# Fitting a minibinder to a sigma-70 region 4 protein

The surface this binder covers runs along a helical stretch of the target, where nonpolar side chains sit among arginines and acidic residues, and continues onto a loop near the C-terminus. The target is an RNA polymerase sigma-70 region 4 domain-containing protein from Oscillospiraceae, and the binder is a 72-residue minibinder with three helices.

Target sequence: MTDTEFNAVKAFLSAYRYTELDLRVRRAELTRLTARKEALILEGNTDLLFHLEHAICAAKDAIRVLCTRQAEIEAAIDTVESAALREILTQHYICALDLKEIAERMHYSDRHMRRLHRKAIESVSLSAVSPFKKRGSSPRTLPLVKRI

Starting binder: SELERQEEEILRPYIERFAKENGIDPNDPEGLIEAIVDVVENYGEEMSAYEIYILAQMIPKLMEIAEEKEAE

This is the structural model for those sequences.
């Protein structure tokens, strides 16, 4: 595996932690948008309901994309046949443990852990997973959302 | 893409202002993401949907920066 291919797989797996953080914020956004919709209905203000519904749909779509991304990352880890290598990837990329902490738990030297981590990444098959999508690919304009 | 460029131009002043207001290095994307999550979770009920939307839009851009640094 080339360094470019290695870094691409590593970046793909590294996105798991960030997608979890993004999901927490997106769910808060959806909660606030839903509360705003209920307030507009009670106020009888229909001028903004169309734009608010668009923002709600966009937030729901963002959540769906992030959940799909997490499932794709989990599926990529599952392509690794070695249970020990899968466990290293799960603890590092999903549970967010540092490789040094994982090595201590497994009684490995830091050098051996780095070798196993590289081997684990080289064992991942991205061809068995859906093509990647960039987050936020749908158009969203800040001025439009400002009104809601 | 062109859409990504437009979003970056709009978001850059918000990212810089957020970093300054929270005392975070604007070149620390991981720290900024964690601070965004903390702000939304601790103060989200006091924030407008727009304020949360802006912070939410910052996260994918910061994640791209963090992922590029990881790949390098």
């Amino acid at each position: 595996m080339t360094d470019t291919e290695f870094n691409a797989v590593k970046a793909f797996l590294s996105a798991y932690r960030y997608t979890e953080l993004d999901l927490r914020v997106r769910r808060a956004e959806l909660t606030r948008l839903t509360a705003r919709k209920e307030a507009l209905i009670l106020e009888g203000n229909t001028d903004l309901l169309f734009h608010l519904e668009h923002a709600i749909c966009a937030a729901k779509d963002a959540i769906r994309v992030l959940c799909t991304r997490q499932a794709e990352i989990e599926a990529a880890i599952d392509t690794v046949e070695s249970a020990a290598l899968r466990e290293i990837l799960t603890q590092h990329y999903i549970c967010a443990l540092d490789l040094k902490e994982i090595a201590e738990r497994m009684h490995y030297s830091d050098r051996h852990m780095r070798r196993l981590h590289r081997k684990a990444i080289e064992s991942v098959s991205l061809s068995a997973v859906s093509p990647f999508k960039k987050r936020g690919s749908s158009p969203r304009t800040l001025p439009l959302v400002k009104r809601i | 893409s062109e859409l990504e460029r437009q979003e970056e131009e709009i978001l850059r002043p918000y990212i810089e202002r957020f970093a300054k207001e929270n005392g975070i290095d604007p070149n620390d994307p991981e720290g900024l993401i964690e601070a965004i999550v903390d702000v939304v979770e601790n103060y989200g009920e006091e924030m407008s949907a727009y304020e949360i939307y802006i912070l939410a839009q910052m996260i994918p851009k910061l994640m791209e920066i963090a992922e590029e640094k990881e790949a390098e």

Every structure and binding outcome here is a computed prediction, and nothing is measured in the lab. A script makes each variant by mutating the template, meaning the best design so far.

## A to D at position 49

What does an acidic side chain do near the start of helix 3? The variant ranks far lower and is dropped. The original alanine rests against the target's R32 and L33, whereas the aspartate version cannot be placed reliably on the target. A nearby arginine might seem to invite a negative charge, but the surface here is probably its hydrocarbon stem and the leucine, a poor setting for a carboxylate.

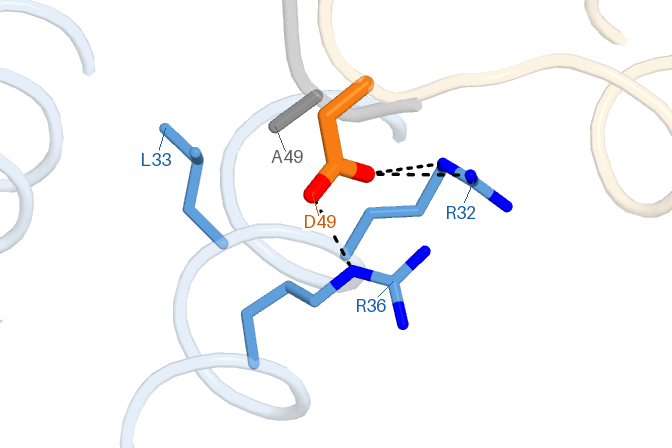
A to D at position 49, with the old side chain gray, the new one orange, and target residues R32, L33 and R36 blue. Only one of the repeated predictions is pictured each time, with dashes for its possible hydrogen bonds; the text goes by what most predictions agree on, which may be fewer bonds.

## Q to W at position 57

How does tryptophan fare in place of this helix 3 glutamine? Computed binding goes down sharply, so glutamine stays. It only grazes the target's R26, R140 and L142, yet replacing it leaves the binding mode uncertain. Light contact need not mean there is room for a large, rigid ring.

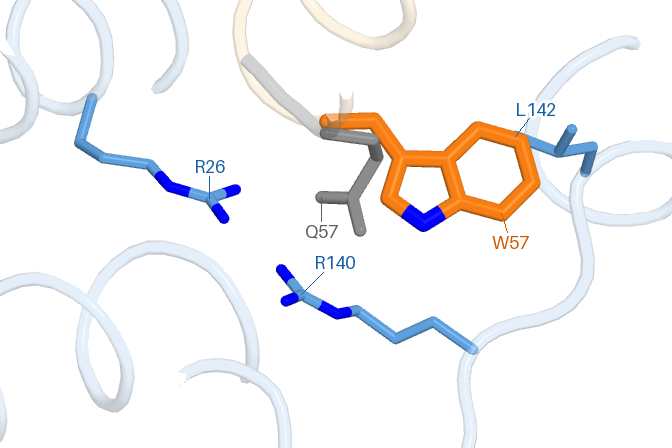
Q to W at position 57, laid onto the earlier design's pose, with target R26, R140 and L142.

## E to R at position 4

Does reversing a charge on helix 1 matter? The ranking is about the same, and the template is kept. Glutamate makes only marginal contact with the target's K134, and arginine finds no lasting partner, which suggests that this position contributes little.

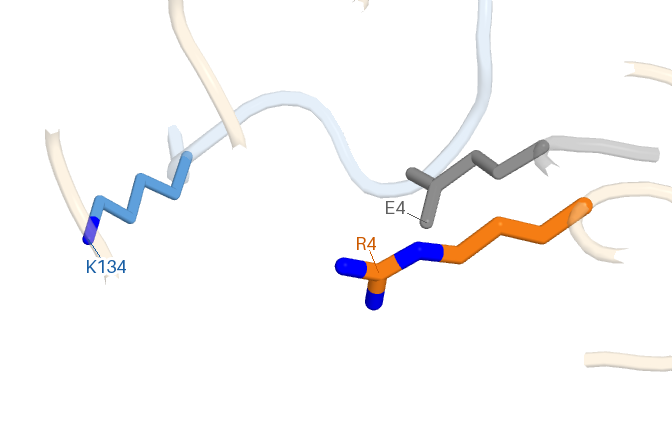
E to R at position 4, with target K134.

## A to L at position 49

What about leucine in place of the alanine early in helix 3? This variant ranks higher and becomes the template. Leucine keeps the contacts with the target's R32 and L33 and also reaches R36 and I148. Elsewhere, the backbone of binder G44 gains a hydrogen bond to target R32, while binder Y53 loses target R140. Taken with the aspartate result, this points to a nonpolar site that alanine only partly fills.

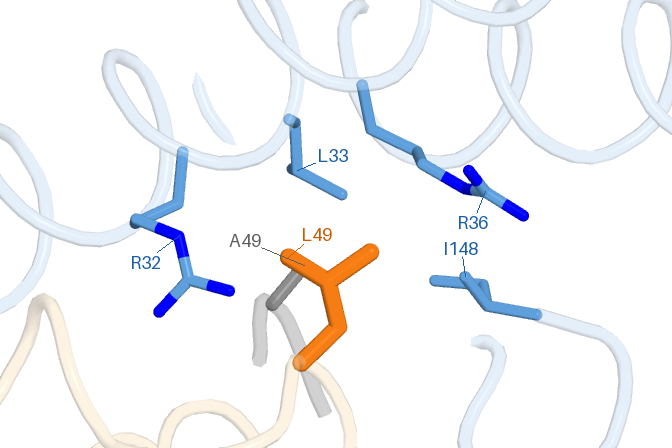
A to L at position 49, with target R32, L33, R36 and I148.

## I to V at position 33 and E to Y at position 45

How do these helix 2 mutations do together? Computed binding goes down, and neither is kept. Isoleucine 33 lies against the target's Y18 and L21, but the shorter valine reaches only L21. Position 45 merely skims target R32 with either side chain. Binder E30 gains a hydrogen bond to target Y18, while the binder's C-terminal end loses contact with target N7, A11 and A15. Thinner packing is a plausible cause, though the mutations are not tested separately.

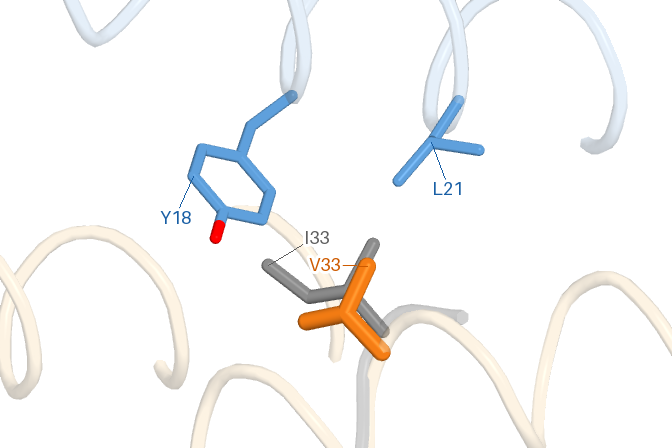
I to V at position 33, with target Y18 and L21.

## I to H at position 59

What happens with histidine in the middle of helix 3? The design ranks far lower and is set aside. Isoleucine sits against the target's D22 and V25, and with histidine no dependable complex emerges. A flat, polar ring probably matches the valine less well than a branched hydrocarbon does.

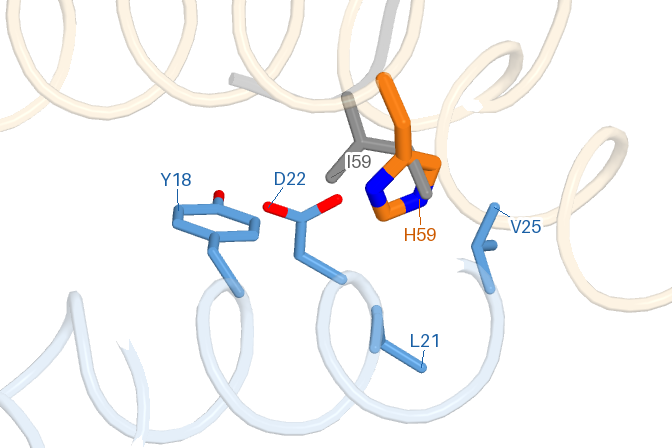
I to H at position 59, with target Y18, L21, D22 and V25.

## E to G at position 41

What follows from removing this helix 2 side chain? Computed binding goes down steeply, and glutamate is retained. It forms a salt bridge with the target's R24, whereas the glycine variant has no well-defined placement. Glycine both removes the charge and tends to destabilize helices, so either effect could be responsible.

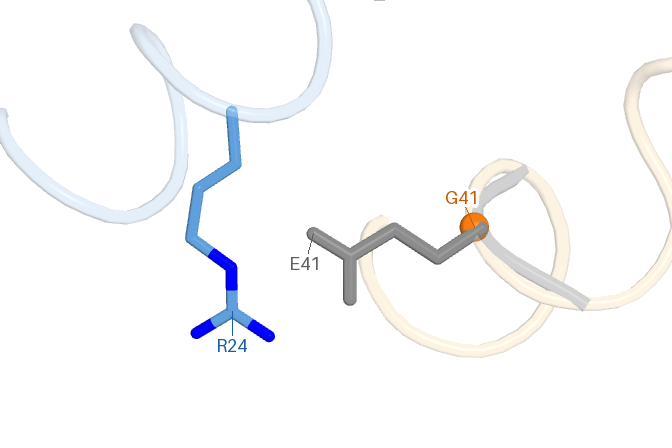
E to G at position 41, laid onto the earlier design's pose, with target R24.

## V to I at position 37 and A to V at position 66

How does a little more bulk on helices 2 and 3 play out? The pair ranks far lower, leaving the template unchanged. Binder V37 nestles among the target's L21, R24 and V25, and binder A66 meets target Y18. With both enlarged, the prediction no longer settles on a trustworthy complex. One or both sites may be too snug, but this variant cannot say which.

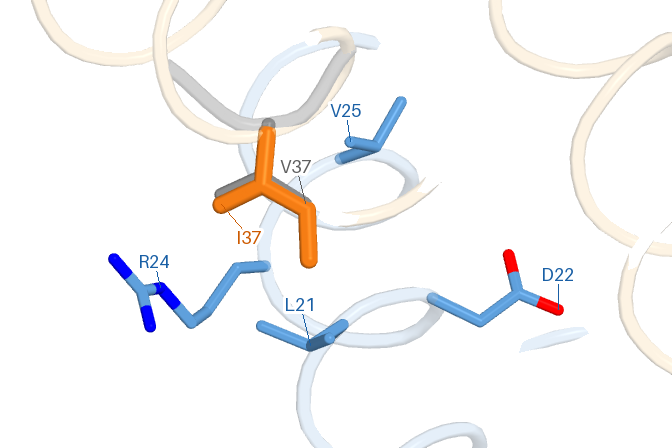
V to I at position 37, laid onto the earlier design's pose, with target L21, D22, R24 and V25.

## Y to F at position 50

What is the effect of taking the hydroxyl off this helix 3 tyrosine? Computed binding goes down, so tyrosine remains. It leans on V145 in the target's loop, while phenylalanine holds no consistent contact. A salt bridge from binder E67 to target R69 also disappears. The hydroxyl may help orient the ring, although the contacts do not show how.

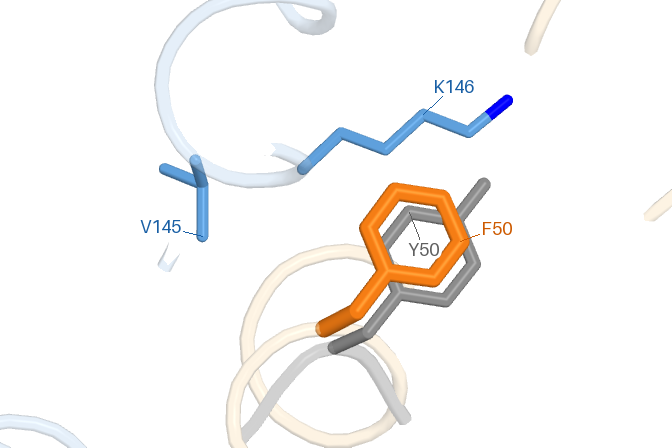
Y to F at position 50, with target V145 and K146.

## Y to H at position 53

And histidine for the tyrosine one turn further along? Computed binding goes up, making this the new template. Tyrosine touches the target's V145. Histidine keeps that contact, adds T141 and L142, and hydrogen bonds to E29 and T141. Its small ring can both donate and accept hydrogen bonds, which seems to suit the gap between the target's helix and loop.

Other contacts shift too. Binder L11 and Y14 meet target P139 and L142, respectively, and binder E30 hydrogen bonds to target Y18. Binder Y50 loses target V145, and binder E67 loses target A15 and R69.

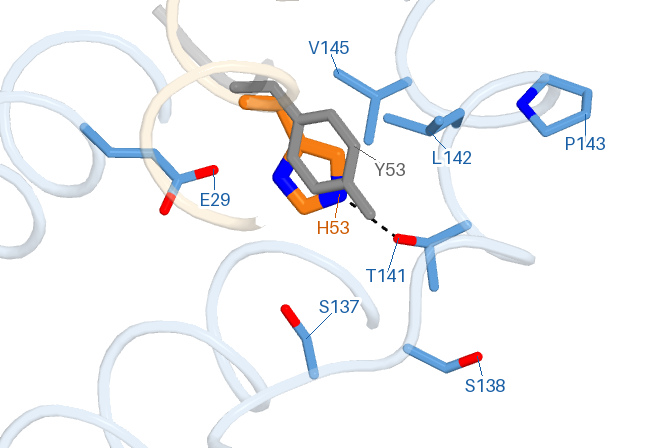
Y to H at position 53, with target residues including E29, T141, L142 and V145.

## M to R at position 63 and E to I at position 67

What comes of adding one charge and removing another late in helix 3? The variant ranks higher, and both mutations enter the template. Arginine preserves methionine's contacts with the target's Y18 and F132 and adds a salt bridge to D22. At position 67, glutamate touches target F132, whereas isoleucine lies across A11, S14, A15 and Y18.

Nearby, binder A66 meets target Y18, and binder E70 gains a salt bridge to target R17 and a hydrogen bond to Y18. Helix 1 loses its contact with target P139. Both new side chains look well matched to their surroundings, but neither can take the credit alone.

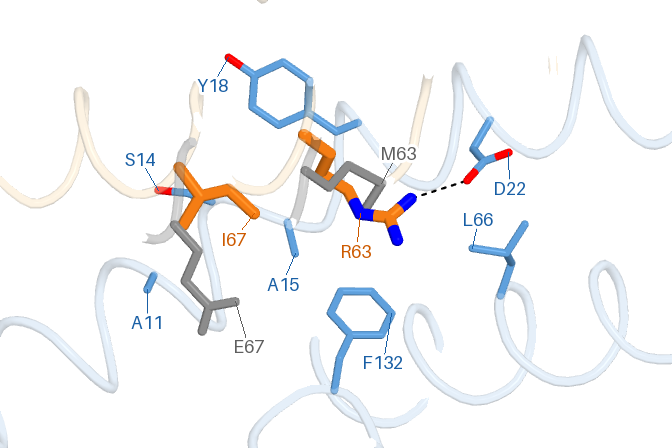
M to R at position 63 and E to I at position 67, with target residues including A11, A15, Y18, D22 and F132.

## I to N at position 59

How does a small amide compare with isoleucine in mid helix 3? It ranks far lower and is discarded. Isoleucine's contacts with the target's D22 and V25 give way to a complex too uncertain to interpret. Asparagine and histidine differ in size but are both polar, which suggests that this position needs hydrophobic character.

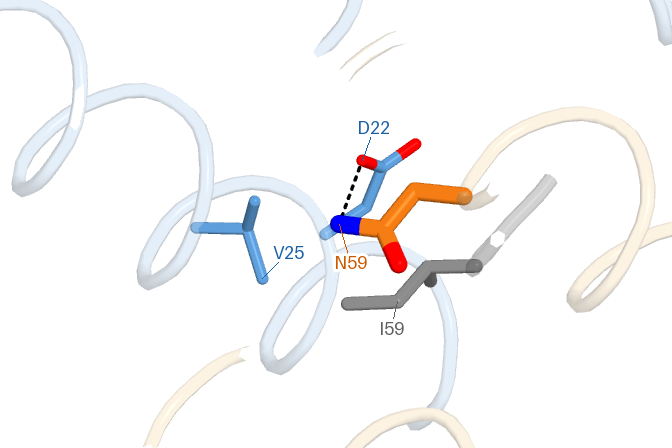
I to N at position 59, with target D22 and V25.

## I to W at position 67

What does a large aromatic do near the end of helix 3? Computed binding goes down, and isoleucine stays. Tryptophan trades the target's A11, S14, A15 and Y18 for F132. Binder E70 also loses target R17 and Y18, although binder E34 and E30 pick up polar contacts with them. Like the original glutamate, tryptophan ends up at F132, so a compact aliphatic group seems the better fit for the shallow patch on the target's helix.

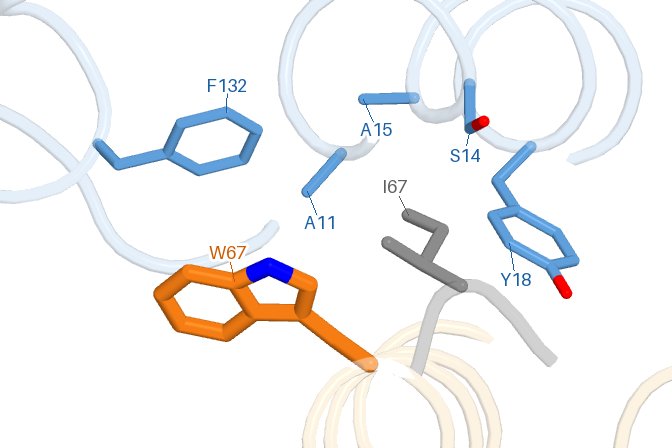
I to W at position 67, with target A11, S14, A15, Y18 and F132.

## E to M at position 7 and I to N at position 59

What if methionine on helix 1 accompanies the asparagine on helix 3? The combination ranks far lower and is not kept. In the template, binder E7 brushes target R140 and binder I59 contacts target D22 and V25. The variant has no reliable docked arrangement. Asparagine alone causes a large drop, so little can be learned about methionine.

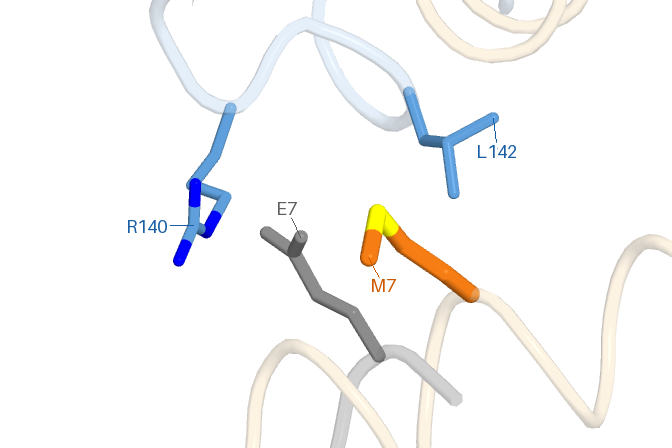
E to M at position 7, laid onto the earlier design's pose, with target R140 and L142.

## E to L at position 7

How does leucine fare as the only mutation at this helix 1 site? It ranks lower, so glutamate is kept. The faint contact with target R140 is replaced by nothing persistent. Binder L3 also loses R140, and binder H53 loses its hydrogen bond and packing with target T141. New polar contacts from binder E34 and E70 to target R17 and S14 apparently do not make up for a looser hold on the loop.

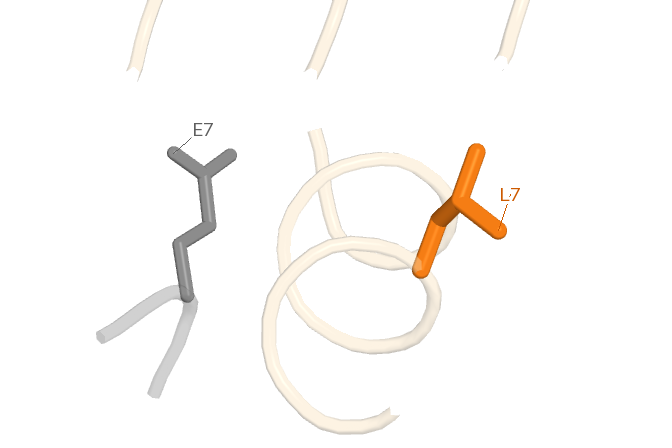
E to L at position 7, with the old binder laid onto the new pose and no target residue close enough to draw.

## P to S at position 60

What happens when serine replaces the proline within helix 3? Computed binding goes up, and serine joins the template. Proline hardly reaches the target's D22, while serine hydrogen bonds to both D22 and R26. Binder R63 adds packing against D22, and binder E70 against target A11 and S14, though binder V37 loses target R24 and V25 and binder H53 loses target L142. The gain may come from the new hydrogen bonds, from a more regular helix without proline, or from both.

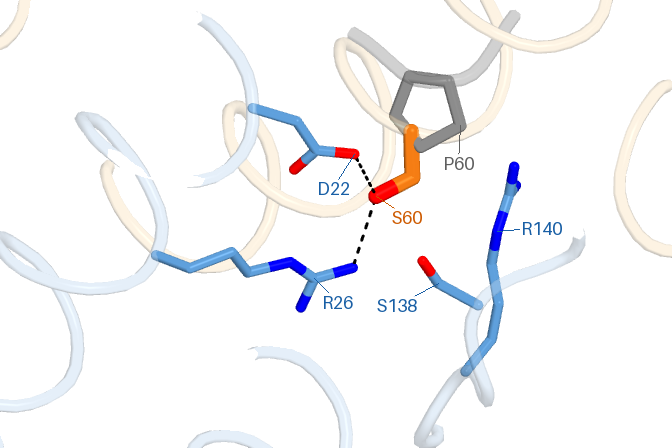
P to S at position 60, with target D22, R26, S138 and R140.

## I to W at position 36

Does tryptophan at this helix 2 position change the picture? The variant ranks lower and is dropped. Isoleucine is just within reach of the target's V25, and tryptophan makes no stable contact despite its size. Binder E34 and V37 gain some packing, but binder E30 loses target Y18, and the hydrogen bonds from binder H53 to target T141 and binder E70 to target Y18 vanish. The ring may act indirectly by shifting the binder's helices.

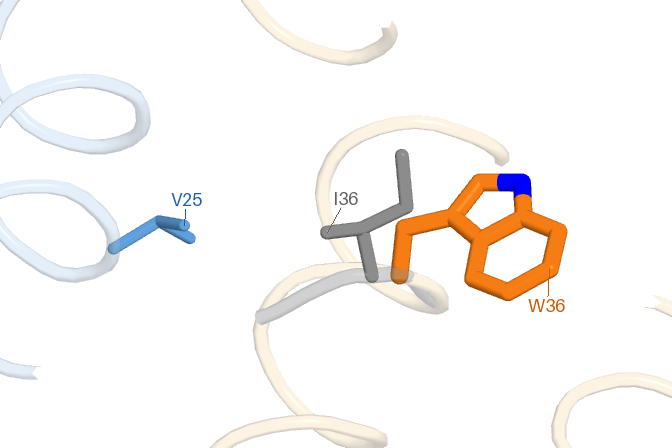
I to W at position 36, with target V25.

## S to D at position 60

How does aspartate compare with the new serine on helix 3? The two rank about level, and the template keeps serine. In place of serine's hydrogen bonds to the target's D22 and R26, aspartate makes a salt bridge with R26 and a hydrogen bond to S137. It also brings its negative charge close to D22, so attraction and repulsion may roughly cancel.

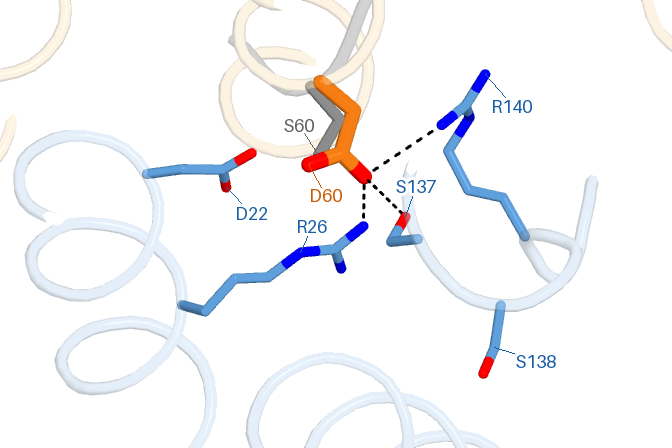
S to D at position 60, with target D22, R26, S137, S138 and R140.

## The final design

The best design overall ranks far higher than the start and has a confidently predicted interface. It carries A to L at position 49, Y to H at position 53, P to S at position 60, M to R at position 63 and E to I at position 67.

Final binder: SELERQEEEILRPYIERFAKENGIDPNDPEGLIEAIVDVVENYGEEMSLYEIHILAQMISKLREIAIEKEAE

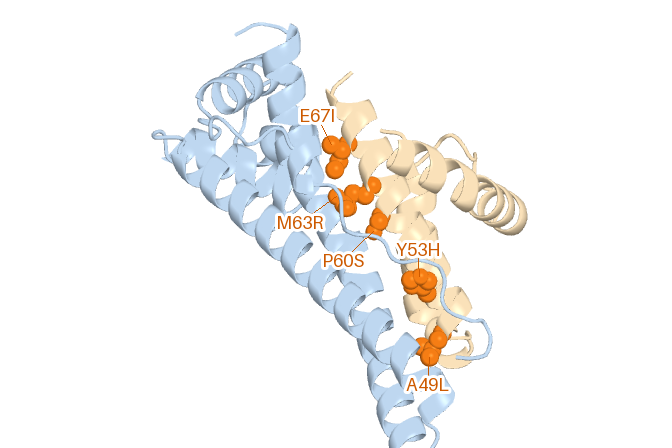
The whole final complex, with the target pale blue, the binder pale orange, and side chains that differ from the start as orange spheres.

## What this target wants from a binder

The predictions favor an interface carried mainly by binder helix 3, with aliphatic side chains spaced along it. These are leucine at position 49 against target R32, L33, R36 and I148, isoleucine at 59 against target L21, D22 and V25, and isoleucine at 67 over target A11, A15 and Y18.

Between them, the favored residues are polar and have specific partners. Histidine at 53 links target E29 and T141, and a small polar residue at 60, serine or aspartate, engages target R26. Arginine at 63 pairs with target D22, though its benefit is seen only together with isoleucine at 67. Helix 2 supports this face with nonpolar I33, V37 and V40 along target Y18, L21 and V25, and with E41 opposite target R24.

The predictions argue against aspartate at binder position 49, polar residues at 59, glycine at 41, proline at 60, and tryptophan at 36, 57 or 67. They also favor keeping binder E7 and Y50, and not enlarging positions 37 and 66 together. On this surface, computed binding seems to depend more on matching each patch's shape and polarity than on adding bulk.